# Editing a nanobody against an Onygenales MYB protein

The target was a MYB DNA-binding domain-containing protein from Onygenales.

Target sequence: MPDPAPRPRGPKLKFTPEEDSLLVELKENKNLTWKQIADFFPGRTSGTLQVRYCTKLKAKATVWTDEAVQRLRNAIQDYENDRWRVIATKVGSGFSPAACREKAAEL

Starting nanobody, numbered sequentially along the chain: DVQLVESGGGLVQAGGSLRLSCAASGFTISNAAMYWGRQAPGKGREWVSGISRSGGYTYYASSVKGRFTISRDNAKNTLYLQMNNLKPEDTALYYCATFLLSNSPGGRVTRYWGQGTQVTVSS

Co-folded model of the target and the binder:
């Protein structure tokens, strides 16, 4: 049964999580215009994609409570305490965290 | 019916190269945007690369830009991912994907992806 080719049909075509993640990747990691981004999405217009991104997906203002700030400080400290062990693992065997830290100070 | 079948994965040493293929059937790839995604152990899925419906625009994740190249062969209805200078952090299940607009009443976007091909990069 042939369907009339309605299009685009705005909010009736629900965005999936995969479409949302793709839209974010295309907009934030590339200098593509909205018309170019629309070439990646069947059934979506550049206007619909722009509205979706700007109203739903673009990073929103963050509320930093004192508790959230403290969790951030703790996470940063935990990462810094482990930073050079992780780096040494990536450099490979025979390179201690201390050696990597000392060499990095010279770069 | 729409199917996507990936191949070309395997075990490769760091610095090496692999070429992944995605054989499509049930639609013409030159009329659709096509994507590669991957999922590493213990991580969520991420988009790796895409090629637009027209073929005029490509996308690469920052982690692979300059090392990976997406292409398609319309005569073979096949999507490719050339992966060069592979790193252990590229180890993942790689899958191709597309979104197709159906002819059904109301118009419906259906997502398709294959089962994937494993890429393992040893140090």

All structures and outcomes here are computed predictions, which real binding may not follow.

## The CDR2 and CDR3 loops

The first mutant changed the binder's Ser104 to Gly, at a CDR3 position with no steady target contact. The model said the edit left the interface about as strong. Gly104 was equally detached, although binder Arg45 gained a salt bridge to target Glu18. The starting design remained the incumbent, the best design so far and the parent of the next mutant.

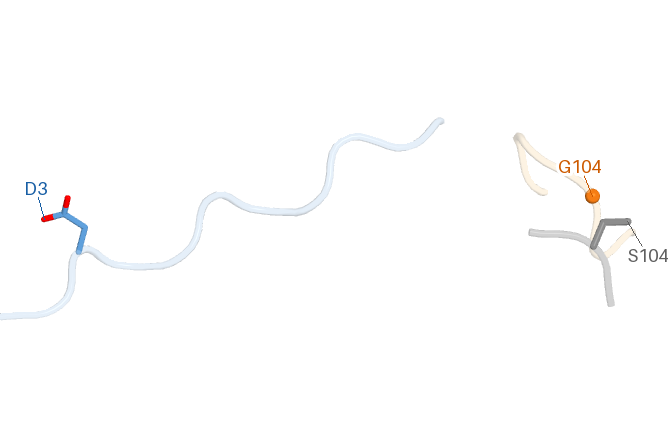
Ser104 to Gly near target Asp3, with the old side chain gray, the new one orange and the target blue. In every panel, a dashed line is a polar contact in that particular model; the description keeps to bonds found in a majority of the models.

The next mutant combined Tyr57 to Arg with Phe99 to Leu. In CDR2, Tyr57 had rested against target Gln36 and Phe40; in CDR3, Phe99 had met target Glu18, Glu19 and Pro42. With both edits, the modelled complex seemed more tightly bound, and this mutant became the incumbent. In a shifted pose, Arg57 formed a salt bridge with target Asp39, while Leu99 lay against target Leu22, Phe41 and Pro42. Binder Trp47 left target Ser21 for Glu25, Leu26 and Phe40. Charge pairing and better hydrophobic matching may both have helped, but neither edit was tested alone.

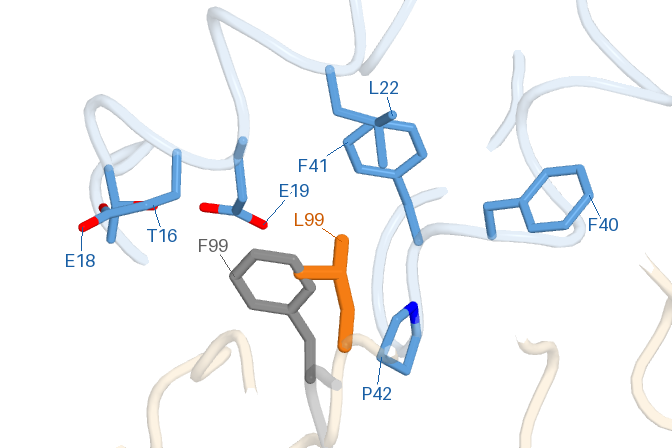
Phe99 to Leu among target Glu18, Glu19, Leu22, Phe41 and Pro42.

Arg111 to Leu replaced a CDR3 residue that leaned on target Glu18. The predicted interaction benefited, and the edit was carried forward. Leu111 still touched that glutamate, but the pose moved: binder Leu101 reached target Pro11, and binder Val109 left target Pro42. A positive charge was apparently unnecessary here, perhaps because leucine can rest on the carbon portion of a glutamate.

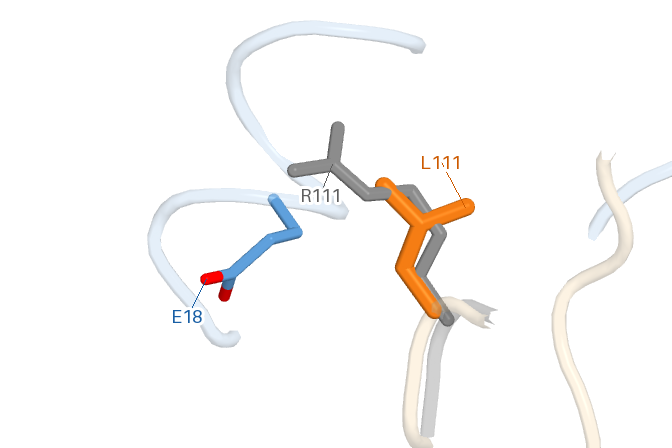
Arg111 to Leu beside target Glu18.

## Around target Leu22

Leu99 to Ala shortened a binder side chain that touched target Glu19, Leu22, Phe41 and Pro42. It was likely a large setback and was discarded. Of those partners, Ala99 kept only the proline, suggesting that a methyl group could not span the hydrophobic patch.

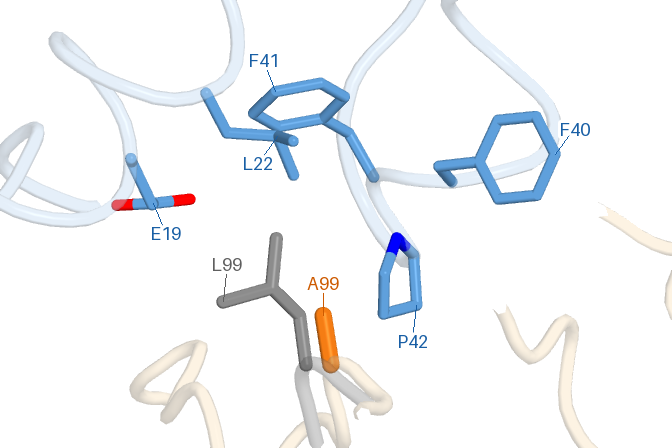
Leu99 to Ala facing target Leu22, Phe41 and Pro42.

In CDR1, Tyr35 to Trp enlarged a ring that contacted target Leu22 and Phe40. The model said the edit strengthened the interface, so it joined the incumbent. Trp35 touched only target Leu22. The broader ring may have covered that leucine better, though the contacts alone did not explain the gain.

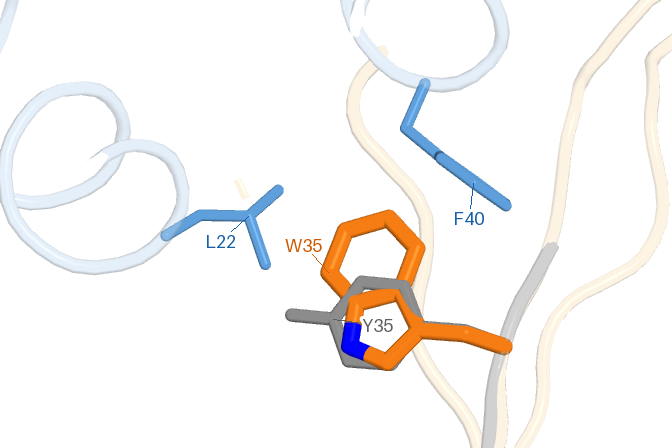
Tyr35 to Trp by target Leu22 and Phe40, with the old binder overlaid on the new pose.

Leu99 to Ala was then repeated in the Trp35 background, where the leucine met target Leu22, Phe41 and Pro42. With this edit, the predicted complex seemed far more loosely bound, and leucine stayed. Ala99 again reached only the proline, and binder Glu46 lost its salt bridge to target Lys30. New packing by binder Trp35 and Tyr59 apparently could not compensate.

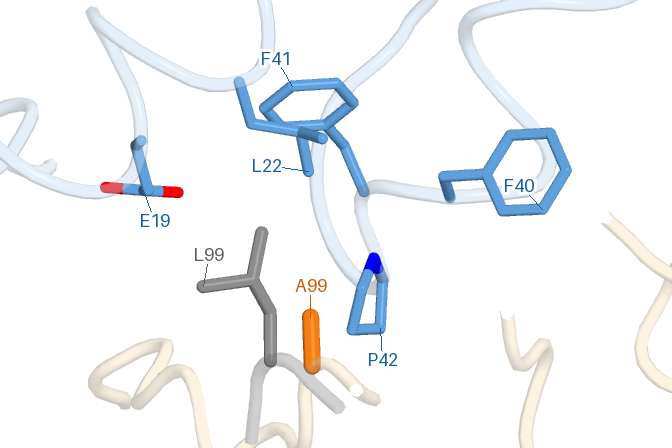
Leu99 to Ala amid target Glu19, Leu22, Phe40, Phe41 and Pro42.

## Across the three loops

Asn31 to Asp added a negative charge at a CDR1 position that had no lasting target contact. The computed interaction was essentially unaffected, and the incumbent stood. Asp31 also found no partner, which probably explained the indifference.

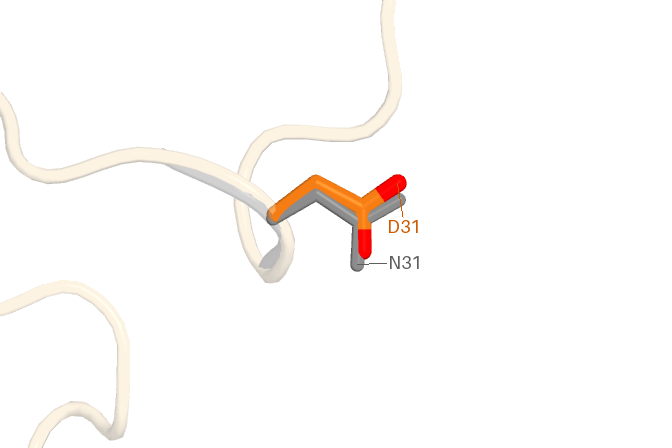
Asn31 to Asp, with the old binder overlaid on the new pose and no target residue close enough to draw.

Tyr59 to Ser came together with Val109 to Asn. Tyr59, in CDR2, had lain against target Gln36, Asp39 and Phe40 and hydrogen-bonded to the aspartate; Val109 had touched target Glu19. The pair was likely a wash and was not kept. Ser59 only grazed target Gln36, whereas Asn109 hydrogen-bonded to target Glu19 and the backbone of Pro42. These bonds, with added packing elsewhere, may have offset the missing ring.

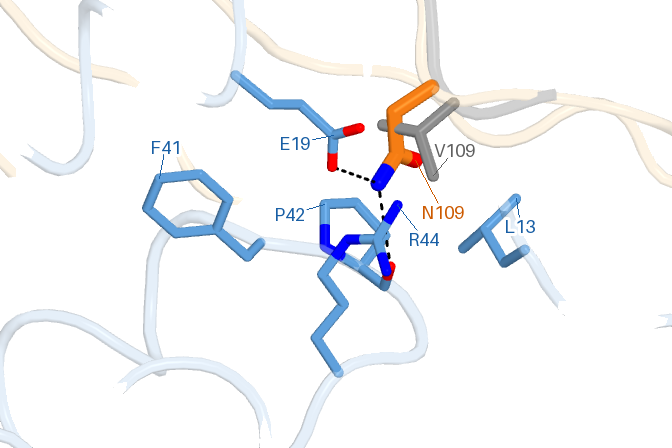
Val109 to Asn near target Leu13, Glu19, Pro42 and Arg44.

## Around target Asp39 and Phe40

Tyr59 to Leu removed the same binder ring, this time with no accompanying edit. The model said it greatly weakened the interface. The pose shifted, and Leu59 touched target Leu32, Gln36 and Phe40 but not Asp39. Hydrophobic bulk alone seemed a poor substitute for tyrosine.

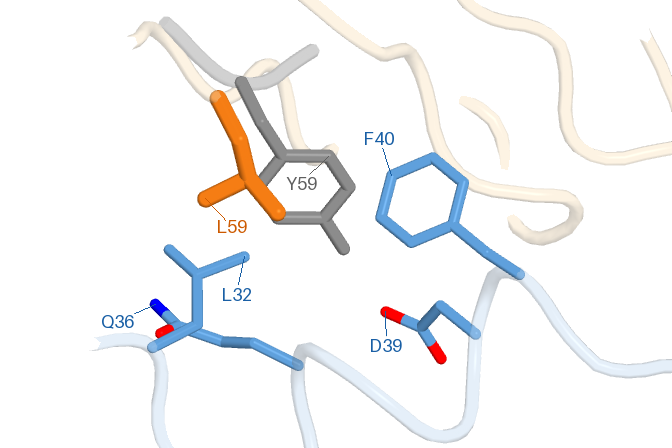
Tyr59 to Leu beside target Leu32, Gln36, Asp39 and Phe40.

Gly50 to Tyr introduced a ring where CDR2 had just brushed target Phe40. With this edit, the modelled complex seemed much more loosely bound. No reliable pose emerged, so contacts could not be assigned. Plausibly, there was no room for so large a side chain.

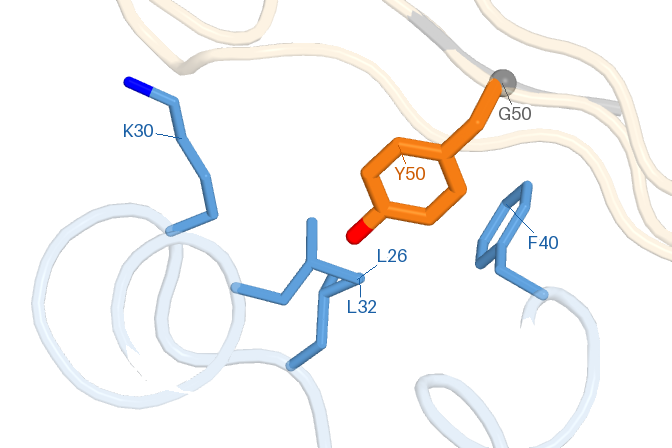
Gly50 to Tyr, overlaid on the earlier pose, near target Leu26, Lys30, Leu32 and Phe40.

Leu99 to Glu changed the binder residue facing target Leu22, Phe41 and Pro42. The predicted interaction suffered severely, and the model could not place the binder with confidence. Burying a carboxylate in a nonpolar patch, close to target Glu19, was probably costly.

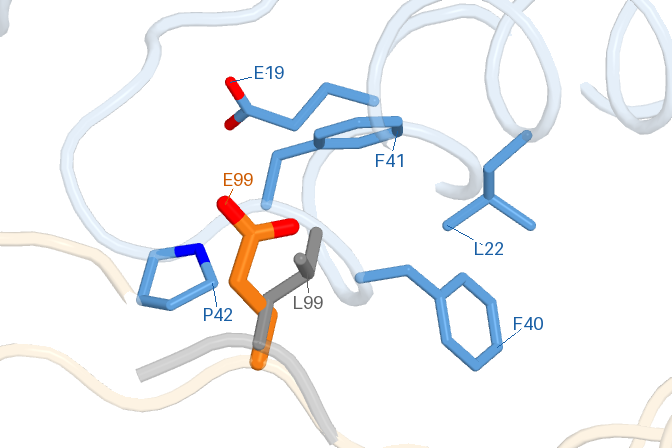
Leu99 to Glu with target Glu19, Leu22, Phe41 and Pro42.

Tyr59 to Ile put a branched side chain where the binder met target Gln36, Asp39 and Phe40. It was likely a major setback. In an altered pose, Ile59 contacted target Lys30, Leu32 and Phe40. Binder Glu46 lost its salt bridge, and binder Trp47 its backbone hydrogen bond to target Glu25, suggesting that the disturbance spread to the framework.

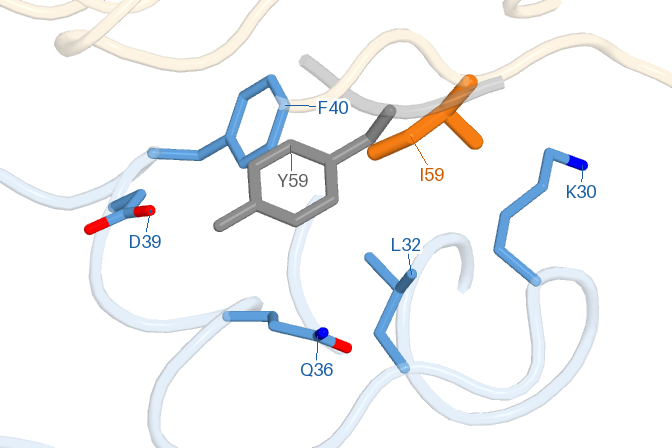
Tyr59 to Ile among target Lys30, Leu32, Asp39 and Phe40.

Tyr59 to Thr was paired with Leu101 to Ala, altering the binder's contacts with target Gln36, Asp39 and Phe40 and with target Pro42, respectively. The model said the pair weakened the interface sharply, and it gave no dependable pose. Both edits removed packing surface, but their shares of the loss could not be separated.

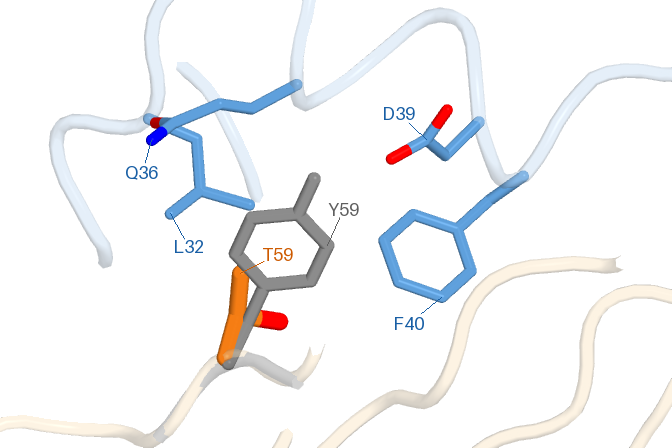
Tyr59 to Thr, overlaid on the earlier pose, by target Gln36, Asp39 and Phe40.

## Beside target Glu18

Leu111 to Ile moved the branch point of the binder side chain resting on target Glu18. With this edit, the computed complex seemed far more loosely bound. Ile111 kept that contact, but binder Leu101 lost target Pro42. Branching nearer the backbone may have reshaped CDR3, although so small a contact change hardly explained so large a loss.

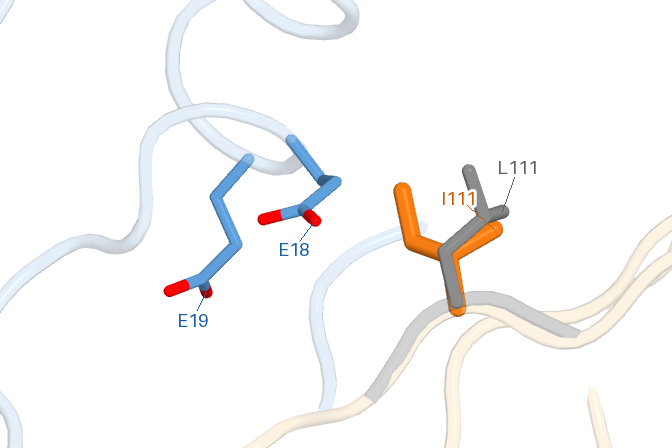
Leu111 to Ile by target Glu18 and Glu19, with the old binder overlaid on the new pose.

## Along the target helix bearing Gln36

Tyr59 to Asn exchanged the binder ring touching target Gln36, Asp39 and Phe40 for a short amide. The predicted interaction suffered greatly. Asn59 touched and hydrogen-bonded to target Gln36 alone, which apparently could not replace the tyrosine's wider reach.

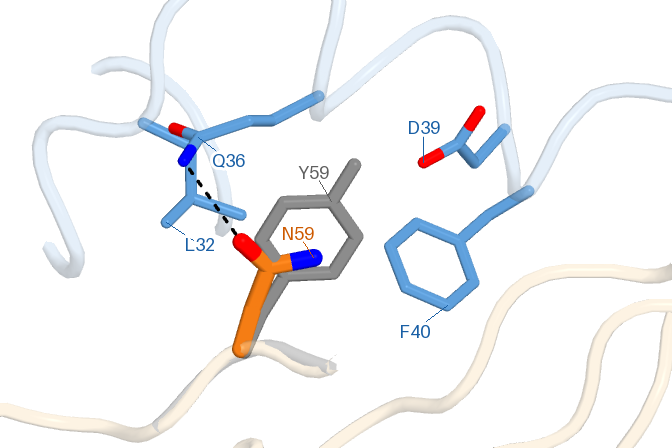
Tyr59 to Asn near target Gln36, Asp39 and Phe40, with the old binder overlaid on the new pose.

Tyr59 to Gln offered the same target residues a longer amide. It was likely a large setback, with no trustworthy pose. Extra length and hydrogen-bonding ability seemed insufficient without the flat ring.

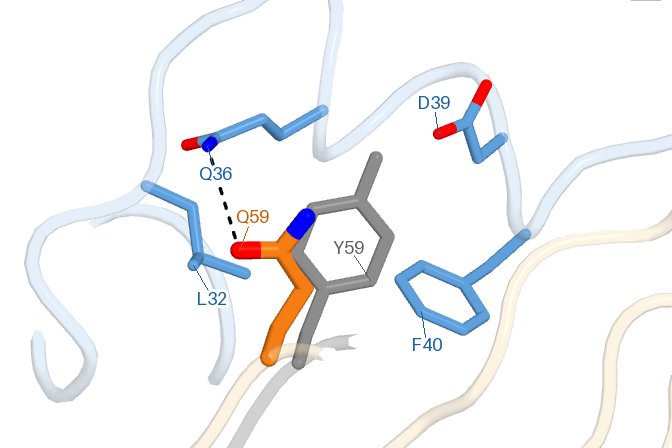
Tyr59 to Gln beside target Leu32, Gln36, Asp39 and Phe40.

Another mutant joined Ala33 to Ile with Arg108 to Leu. In CDR1, Ala33 had sat against target Phe40, while Arg108 in CDR3 had no stable partner. The model said the edits weakened the interface substantially, leaving the pose uncertain. Crowding by Ile33 was a plausible cause, but no mutant isolated it.

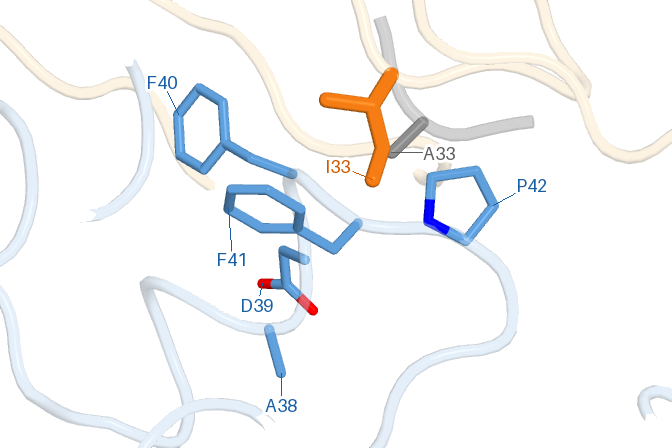
Ala33 to Ile near target Asp39, Phe40 and Phe41.

Arg57 to Lys altered the binder residue that formed a salt bridge with target Asp39. With this edit, the modelled complex seemed more loosely bound, and the incumbent again stayed. Lys57 only skimmed target Lys35 and Asp39. Since the charge was unchanged, arginine's reach and forked tip probably mattered.

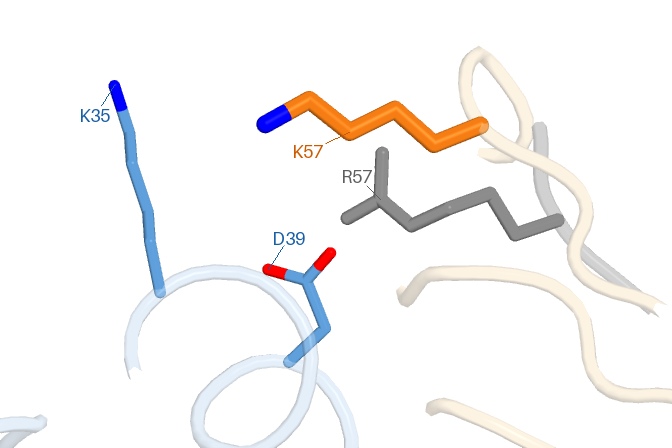
Arg57 to Lys beside target Lys35 and Asp39.

## The CDR3 loop near target Leu13

Arg108 to His changed a binder residue with no persistent target contact. The predicted interaction was about the same, and the edit was not adopted. His108 made only glancing contact with target Leu13, consistent with a peripheral position.

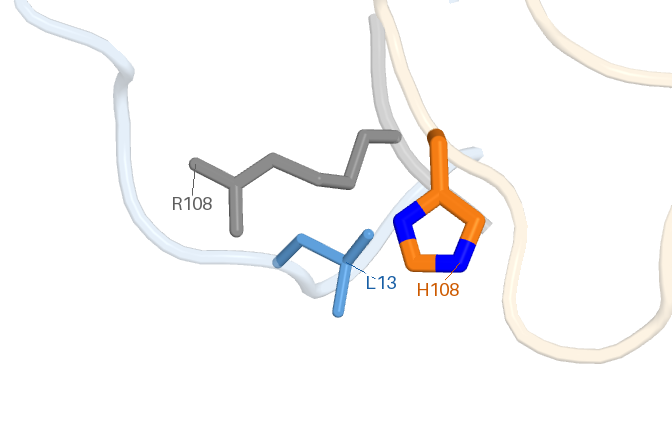
Arg108 to His near target Leu13, with the old binder overlaid on the new pose.

## The whole interface

The best design carried Tyr35 to Trp, Tyr57 to Arg, Phe99 to Leu and Arg111 to Leu. It was predicted to be far better than the start, with moderate confidence in its modelled interface.

Final sequence: DVQLVESGGGLVQAGGSLRLSCAASGFTISNAAMWWGRQAPGKGREWVSGISRSGGRTYYASSVKGRFTISRDNAKNTLYLQMNNLKPEDTALYYCATLLLSNSPGGRVTLYWGQGTQVTVSS

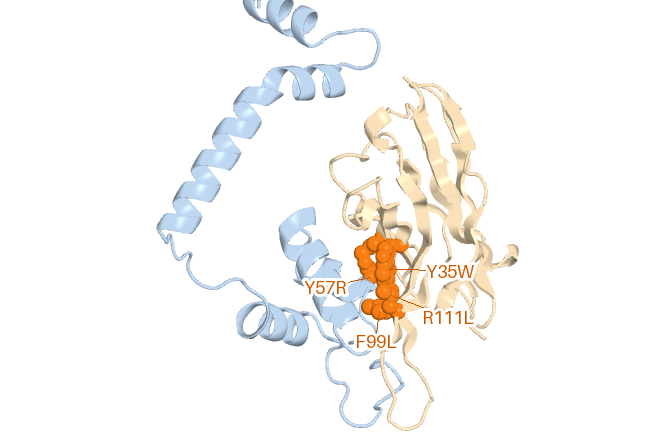
The final complex, with the target pale blue, the binder pale orange and the changed side chains as orange spheres.

The predictions favored hydrophobic cover over target Leu22, Phe41 and Pro42. Binder Leu99 spanned this patch, flanked by Trp35 and Leu101, and neither alanine nor glutamate could take its place. Against target Glu18, binder position 111 did better with leucine than with arginine or isoleucine.

At target Asp39, the predictions favored a salt bridge from binder Arg57 and a hydrogen bond from binder Tyr59, whose ring also met target Gln36 and Phe40. Every lone replacement tried for that tyrosine fared far worse, and serine broke even in a mutant that also carried Asn109. The binder's framework contributed too, with Trp47 against target Glu25, Leu26, Lys30 and Phe40, and binder Glu46 paired with target Lys30.

The predictions argued against bulk near target Phe40 at binder position 50 and, less certainly, position 33. Edits at binder positions 31, 104 and 108 offered no predicted gain, while even conservative swaps at the contact positions 57 and 111 were costly.